# Minibinder designs against ADP-ribose pyrophosphatase

The target is ADP-ribose pyrophosphatase from Euryarchaeota.

Target sequence: MIKMKMRPLAVDAIVIYRDRLVFIKRKNEPYKGMLALPGGFVEEGETTEQAAIREVWEETGLKAEILKLVGVYSNPHRDPRGPVVSICYLLKAAGEHKASTDASEVILLKPAEVPMLAFDHNAMISDAEKECNLNGILSEVQEHHDPQQRRPEVP

Starting binder sequence: MRRTDVIVHVIIRDPRGKLYALEAVQNVPATPKSEREARRRVTREARKMAREIKAEMERRAAQ

Predicted starting complex, target first:
Amino acid sequence: MIKMKMRPLAVDAIVIYRDRLVFIKRKNEPYKGMLALPGGFVEEGETTEQAAIREVWEETGLKAEILKLVGVYSNPHRDPRGPVVSICYLLKAAGEHKASTDASEVILLKPAEVPMLAFDHNAMISDAEKECNLNGILSEVQEHHDPQQRRPEVP
Amino acid sequence: MRRTDVIVHVIIRDPRGKLYALEAVQNVPATPKSEREARRRVTREARKMAREIKAEMERRAAQ
């Protein structure tokens, strides 16, 4: 028997900026004070890809482009607000831009520095590492985006 | 025999513009053949249901 349910739809974005991943510090419940991936509900008139790009811009000030679909995250309890389905994309921020805005506190971390995140976002990053060559892409972006041999900040 | 869920999501926009995922799930034997057949079947049925849901949403919005 095929079981069917209607569920709210959101997106989350794993954003590569230089050799780091982009997070926001949540200002509101649920998970107030924890880091999360940029993301939000899909709005009228846009695709899920456009929603991911828009949320990244709104929350971080970064202009980014889609590299890959990471997956669909549909655990009924992943979001305490309700049974939200999230589509996760892997994106790359283009060019050299300031990484933050006053809209959200933006945190840049290397993969090894990523703490416990809000929602199921740690699982999304783990899947991107396993299925989307996330760590390989991070190494490639660093090598190809520093033509003046400028060294990234390394902790 | 091991079994697995085949899961399909179809995006539905209501008359007010809010988006939902219609989630369709079927548990099947965990074999490549069964999973391929289920994915085709579940996708077809989910799209059919999505059209029916959209039609109902439109009828209710018109009352």

Every structure and binding effect described here is computed, and none is measured.

## Design 1: I11L

Following I11L, predicted affinity increases over the starting binder. Position 11, on the binder's first strand, rests against target L9 with either side chain, so leucine may simply be the better hydrophobic shape. Binder R13 also gains a hydrogen bond to the backbone of target E46, while binder Y20 loses target R7 and binder I53 loses target M6. This becomes the working design, the base and reference for what follows.

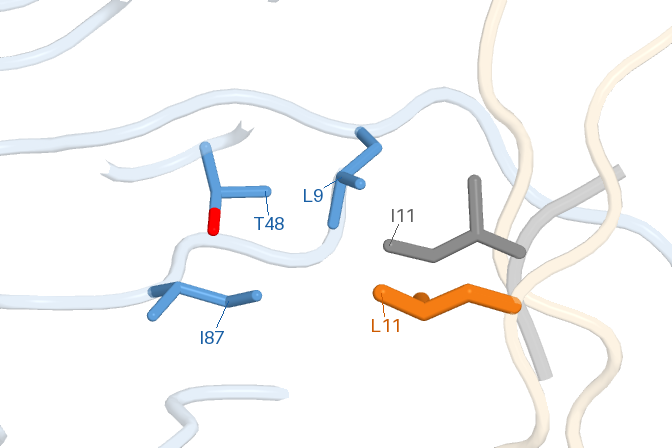
I11L near target L9, T48 and I87, with the old side chain gray, the new one orange and target residues blue. These views use one predicted model apiece and draw its polar contacts as dashes; the discussion ignores those that don't recur across predictions.

## Design 2: L11F + L22V

For L11F + L22V, predicted affinity is sharply down. Binder F11 reaches target I87 as well as L9, but on the second strand, V22 only grazes target K5 and M6, where leucine lay against M4 and M6. Binder I12 also loses target M6, although the binder's helix moves into contact with it. Either the bulky ring or the shortened side chain could be responsible.

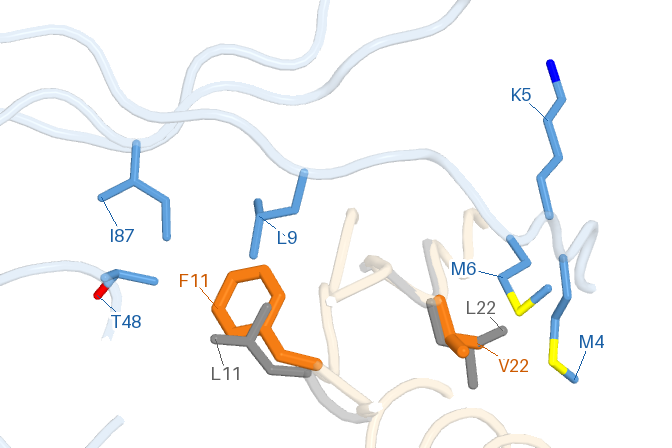
L11F + L22V with target M4, K5, M6, L9, T48 and I87.

## Design 3: L11M + A46Q

L11M + A46Q is predicted to reduce affinity greatly. Binder M11 keeps target L9 and adds T48, while Q46, in the helix, skims target M4 as alanine did. The contacts do not explain the loss.

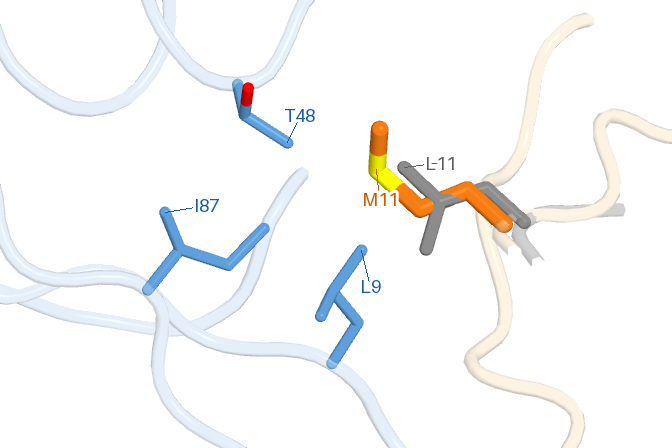
L11M beside target L9, T48 and I87.

## Design 4: V10I + Y20W

If V10I + Y20W is introduced, binding is expected to improve. Binder position 10 has no lasting target contact before or after. On the second strand, Y20 met only target M6, whereas W20 spreads across M6, R7 and P8, though binder L22 loses target M4. The broader ring plausibly buries more surface, but its effect cannot be separated from V10I. Both replacements join the working design.

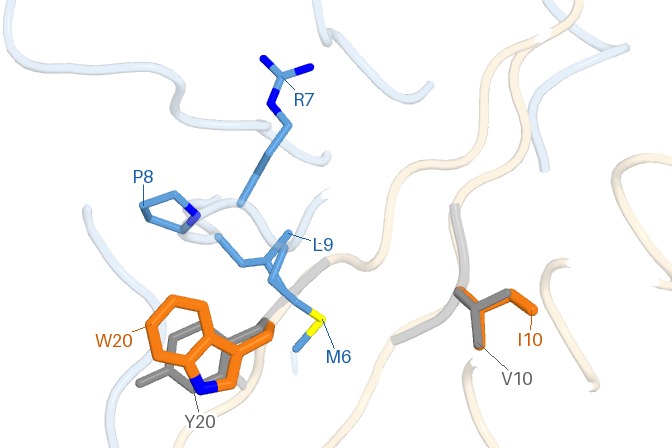
V10I + Y20W with target M6, R7, P8 and L9.

## Design 5: E23G

In terms of predicted binding, E23G is a large step backward from the working design. Binder E23, on the second strand, lies against target R7 and forms a salt bridge with it. Glycine loses these interactions and keeps only the backbone hydrogen bond to target K5. Glycine also favors strands poorly, so the cost may come from a looser backbone.

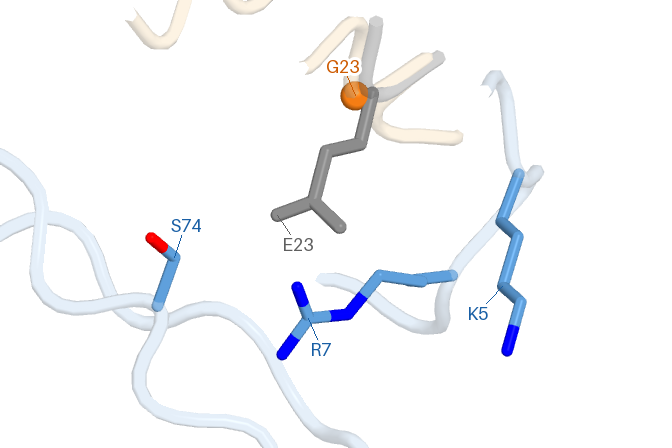
E23G near target K5, R7 and S74.

## Design 6: A21Q

With A21Q, modelled affinity decreases steeply. Binder A21 pairs its backbone with target R7 and sets its methyl group against target V85. The glutamine variant cannot be placed reliably on the target, so its contacts are unknown. A long polar side chain probably does not fit this close, hydrophobic spot.

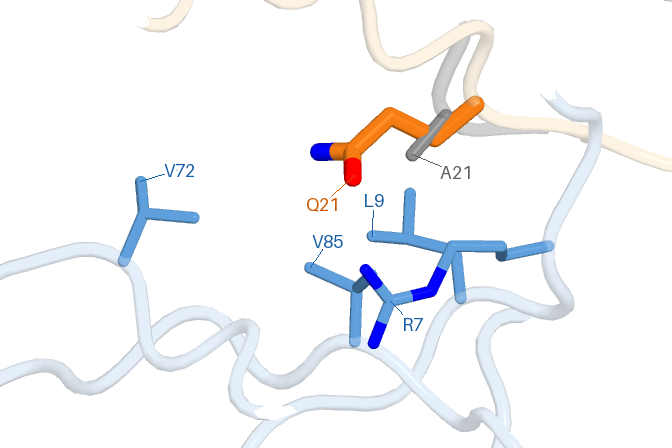
A21Q among target R7, L9, V72 and V85.

## Design 7: K18E + R41E

For K18E + R41E, the affinity prediction is down. Binder K18 brushes target E44, and E18 has no persistent contact. In the helix, E41 sits more firmly against target I2 than arginine did. Repulsion from the acidic target loop around E44 is a possible cause, though neither charge reversal is tested alone.

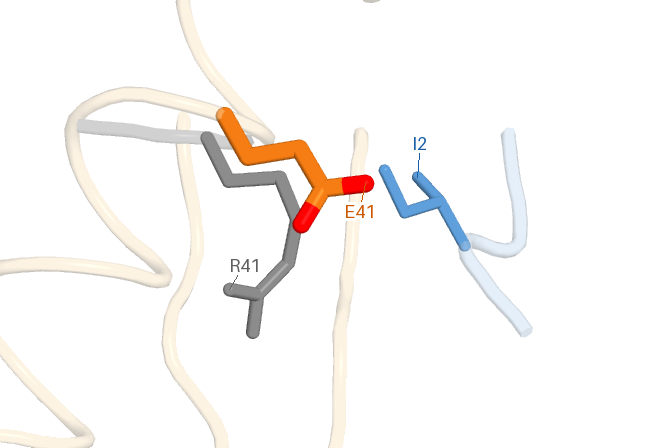
R41E beside target I2.

## Design 8: A24G + R39D

In the modelled complex, A24G + R39D lowers affinity. Binder A24 rests on target M4, while G24 only grazes K3 and M4. Helix position 39 stays clear of the target. Binder A46 gains target M4, and binder W20 loses target R7. A more flexible strand could explain the drop, but so could aspartate destabilizing the helix.

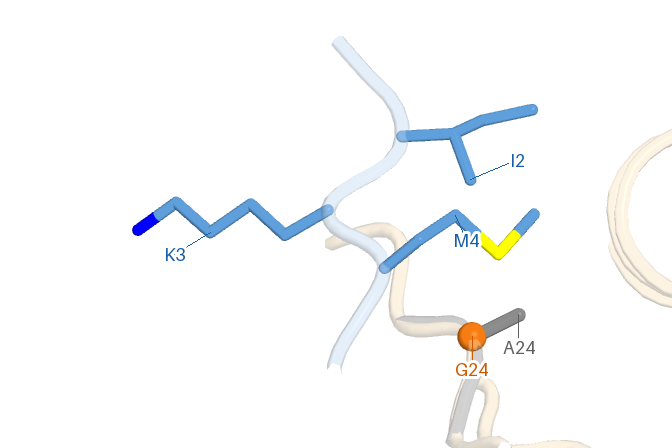
A24G with target I2, K3 and M4.

## Design 9: H9L + W20Y

If H9L + W20Y is introduced, binding is predicted to weaken greatly. Binder H9, on the first strand, lies against target V72 and V85, which leucine hardly reaches. Returning to Y20 gives up target R7 and P8. Binder K18 gains target E44, but binder L11 loses a contact with target I87 seen in the working design. Both replacements shrink the contact surface, and either may matter.

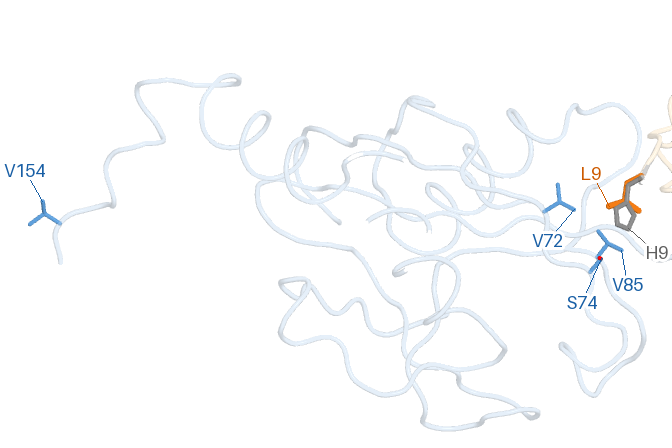
H9L near target V72, S74, V85 and V154.

## Design 10: E23A

For predicted binding, E23A is neither a gain nor a loss. Like glycine, binder A23 keeps the backbone bond to target K5 and forfeits the salt bridge to target R7. Binder W20 also loses R7, while binder H9 gains a hydrogen bond to target S74. The salt bridge therefore looks dispensable, suggesting that E23G suffers mainly from backbone flexibility. The working design keeps E23.

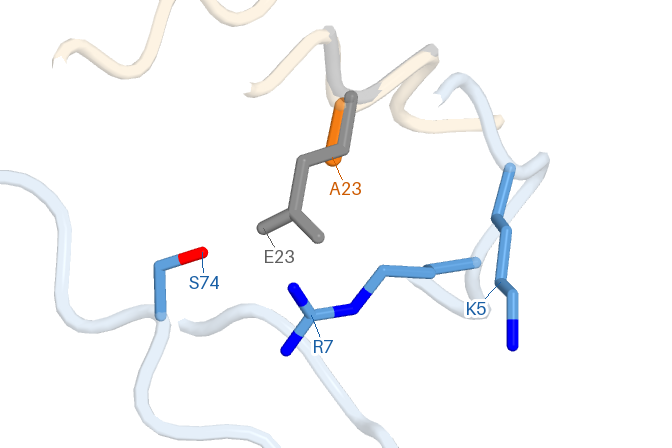
E23A near target K5, R7 and S74.

## Design 11: R13K + R41A

Following R13K + R41A, computed affinity falls a long way. Binder R13 hydrogen-bonds to the backbone of target E46, whereas K13 finds no stable partner. Position 41 remains marginal against target I2. Binder L11 loses target I87, and binder L19 loses target L9. Lysine keeps the charge but lacks arginine's reach and hydrogen-bonding geometry, a likely explanation, although R41A may contribute.

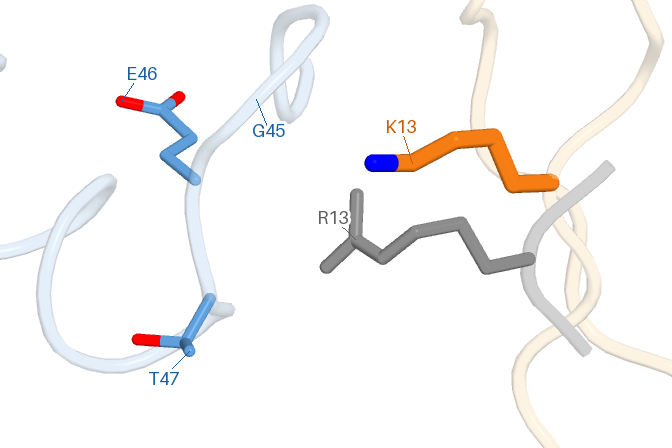
R13K beside target G45, E46 and T47.

## Design 12: L19F + Q26D

With L19F + Q26D, predicted affinity is down. On the second strand, binder F19 keeps leucine's contacts with target L9 and V42 and adds E46. Binder D26 stays against target I2 and gains a hydrogen bond to the backbone of target M1. However, binder R13 loses its bond to target E46, and binder H9 leaves target V72 and V85. New local contacts may come at the expense of more useful ones elsewhere.

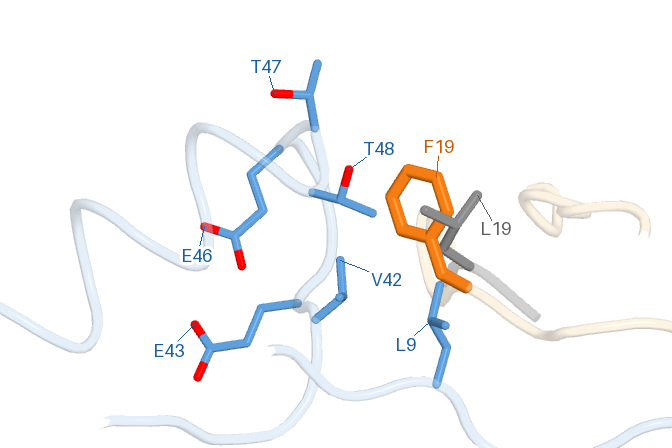
L19F with target L9, V42, E43, E46, T47 and T48.

## Design 13: A46Y

A46Y is a strongly affinity-reducing replacement in the modelled complex. Binder Y46 skims target M4 just as alanine did, and binder I12 loses target M6. The ring may crowd the space between the binder's helix and strands. Together with the earlier design containing A46Q, this suggests that position 46 has little spare room.

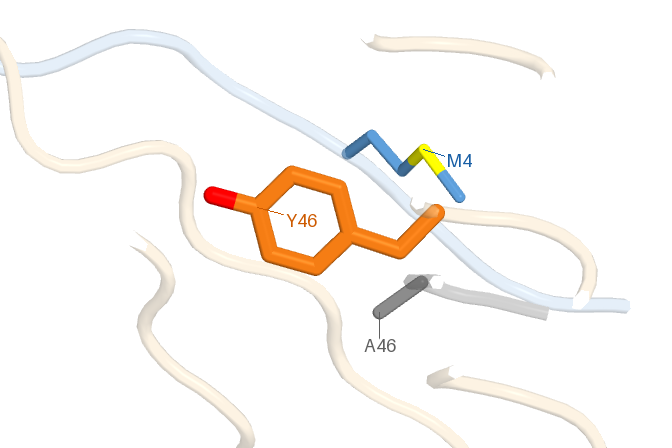
A46Y beside target M4.

## Design 14: E35K

If E35K is introduced, binding is expected to stay about the same. Neither side chain at this binder helix position holds a target contact, which fits the indifference to charge. The working design keeps E35.

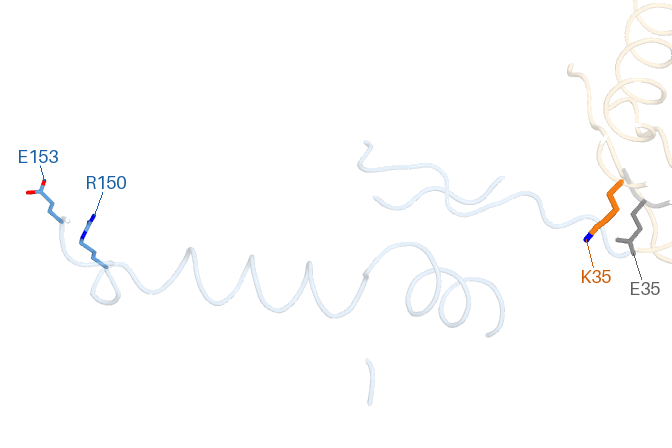
E35K with target R150 and E153.

## Design 15: I12V + Q26E

In terms of predicted binding, I12V + Q26E is an improvement over the working design. Binder V12 still meets target M6, and binder E26 still meets target I2, so the contacts offer no explanation. Valine might fit more comfortably, or glutamate might complement the target's lysine-rich N-terminal segment. Both replacements enter the working design.

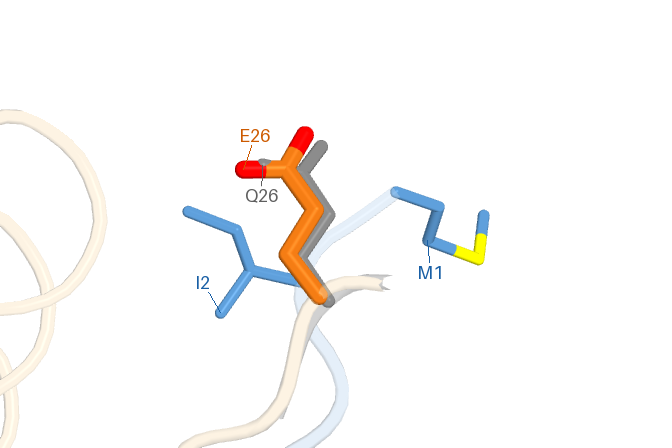
Q26E beside target M1 and I2.

## Design 16: L19D + M57V

After L19D + M57V, predicted affinity decreases sharply. Binder L19 fits against target L9 and V42, but D19 only brushes these and E46. In the helix, V57 loses methionine's faint contact with target M6. Binder R13 trades its bond to target E46 for contact with target T47. Aspartate probably suits this hydrophobic patch beside an acidic loop poorly, though M57V may share the cost.

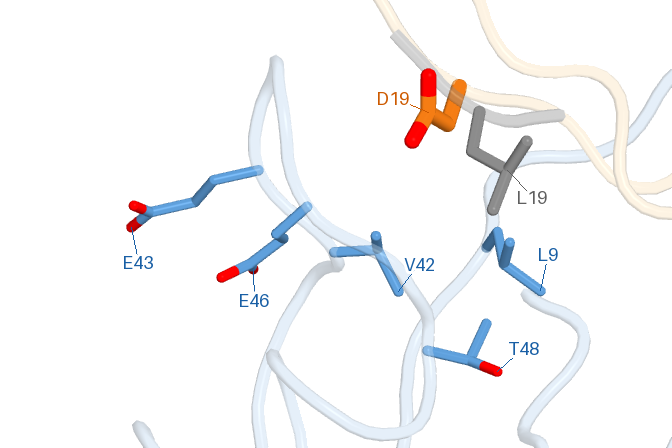
L19D with target L9, V42, E43, E46 and T48.

## Design 17: R13G

For R13G, computed affinity is far down. Binder G13 loses the hydrogen bond to target E46 and merely grazes target E44. Binder G17 and L19 gain backbone bonds to target E44 and V42, respectively, but binder H9 loses target V72 and V85, and binder L11 loses target I87. Consistent with the design containing R13K, arginine appears to help seat the whole first strand.

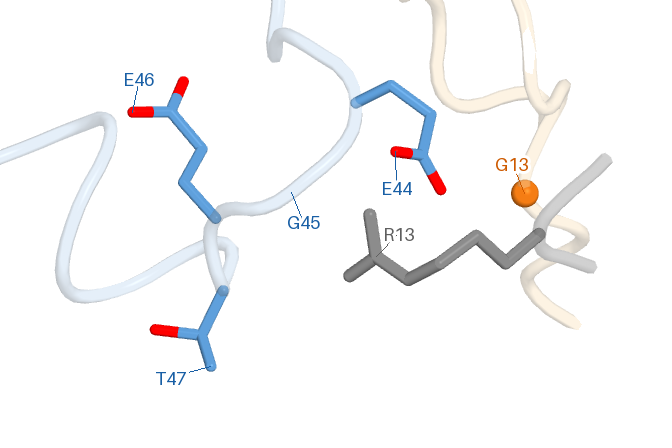
R13G near target E44, G45, E46 and T47.

## Design 18: L22R + R41H

L22R + R41H is predicted to reduce affinity severely. In the working design, binder L22 lies against target M6 and binder R41 brushes target I2. The variant yields no trustworthy binding arrangement, so new contacts cannot be read. A charge at the hydrophobic position 22 is a plausible cause, but R41H cannot be excluded.

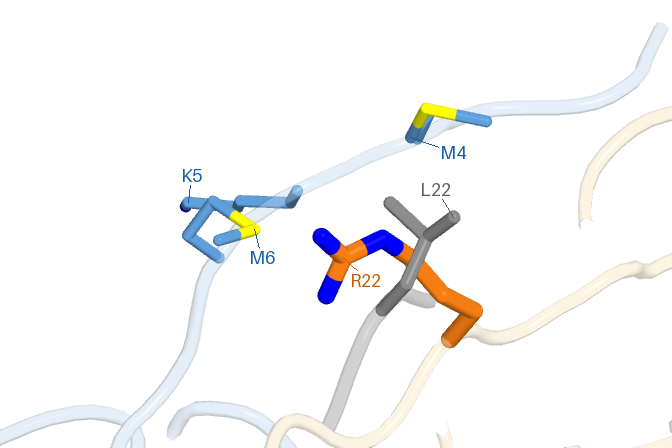
L22R beside target M4, K5 and M6.

## The final design

The best overall is design 15, carrying V10I + I11L + I12V + Y20W + Q26E. It is predicted to bind far better than the starting binder, and its interface is modelled with confidence.

Final binder sequence: MRRTDVIVHILVRDPRGKLWALEAVENVPATPKSEREARRRVTREARKMAREIKAEMERRAAQ

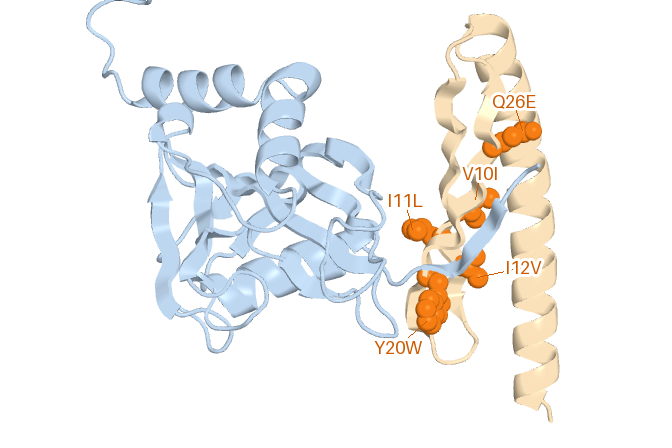
The final complex, with the target pale blue, the binder pale orange and side chains that differ from the start as orange spheres.

## What this target wants from a binder

The predictions favor a binder strand paired with the target's N-terminal strand, with backbone hydrogen bonds from binder A21, E23 and V25 to target R7, K5 and K3. Position 21 should stay small, position 23 accepts glutamate or alanine, and glycine is best avoided along this stretch.

Around that pairing, the favored side chains are mostly hydrophobic and closely fitted. Binder L11 covers target L9 and I87, binder L19 covers target L9 and V42, binder V12 and L22 meet target M6, and binder W20 spans target M6 to P8. Binder H9 lies against target V72 and V85, and binder R13 bonds to the backbone of target E46. Binder E26, V42 and E45 surround target I2, while binder A24 and M49 meet target M4. Several of these preferences rest on paired replacements, and binder V25, V42, E45 and M49 are never varied.

The predictions argue against bulk at binder positions 21 and 46 and against removing R13. More tentatively, they disfavor charge at positions 19 and 22 and larger side chains at 11 and 19. An added contact does not guarantee better predicted binding, so each replacement should be judged by its effect on the whole interface.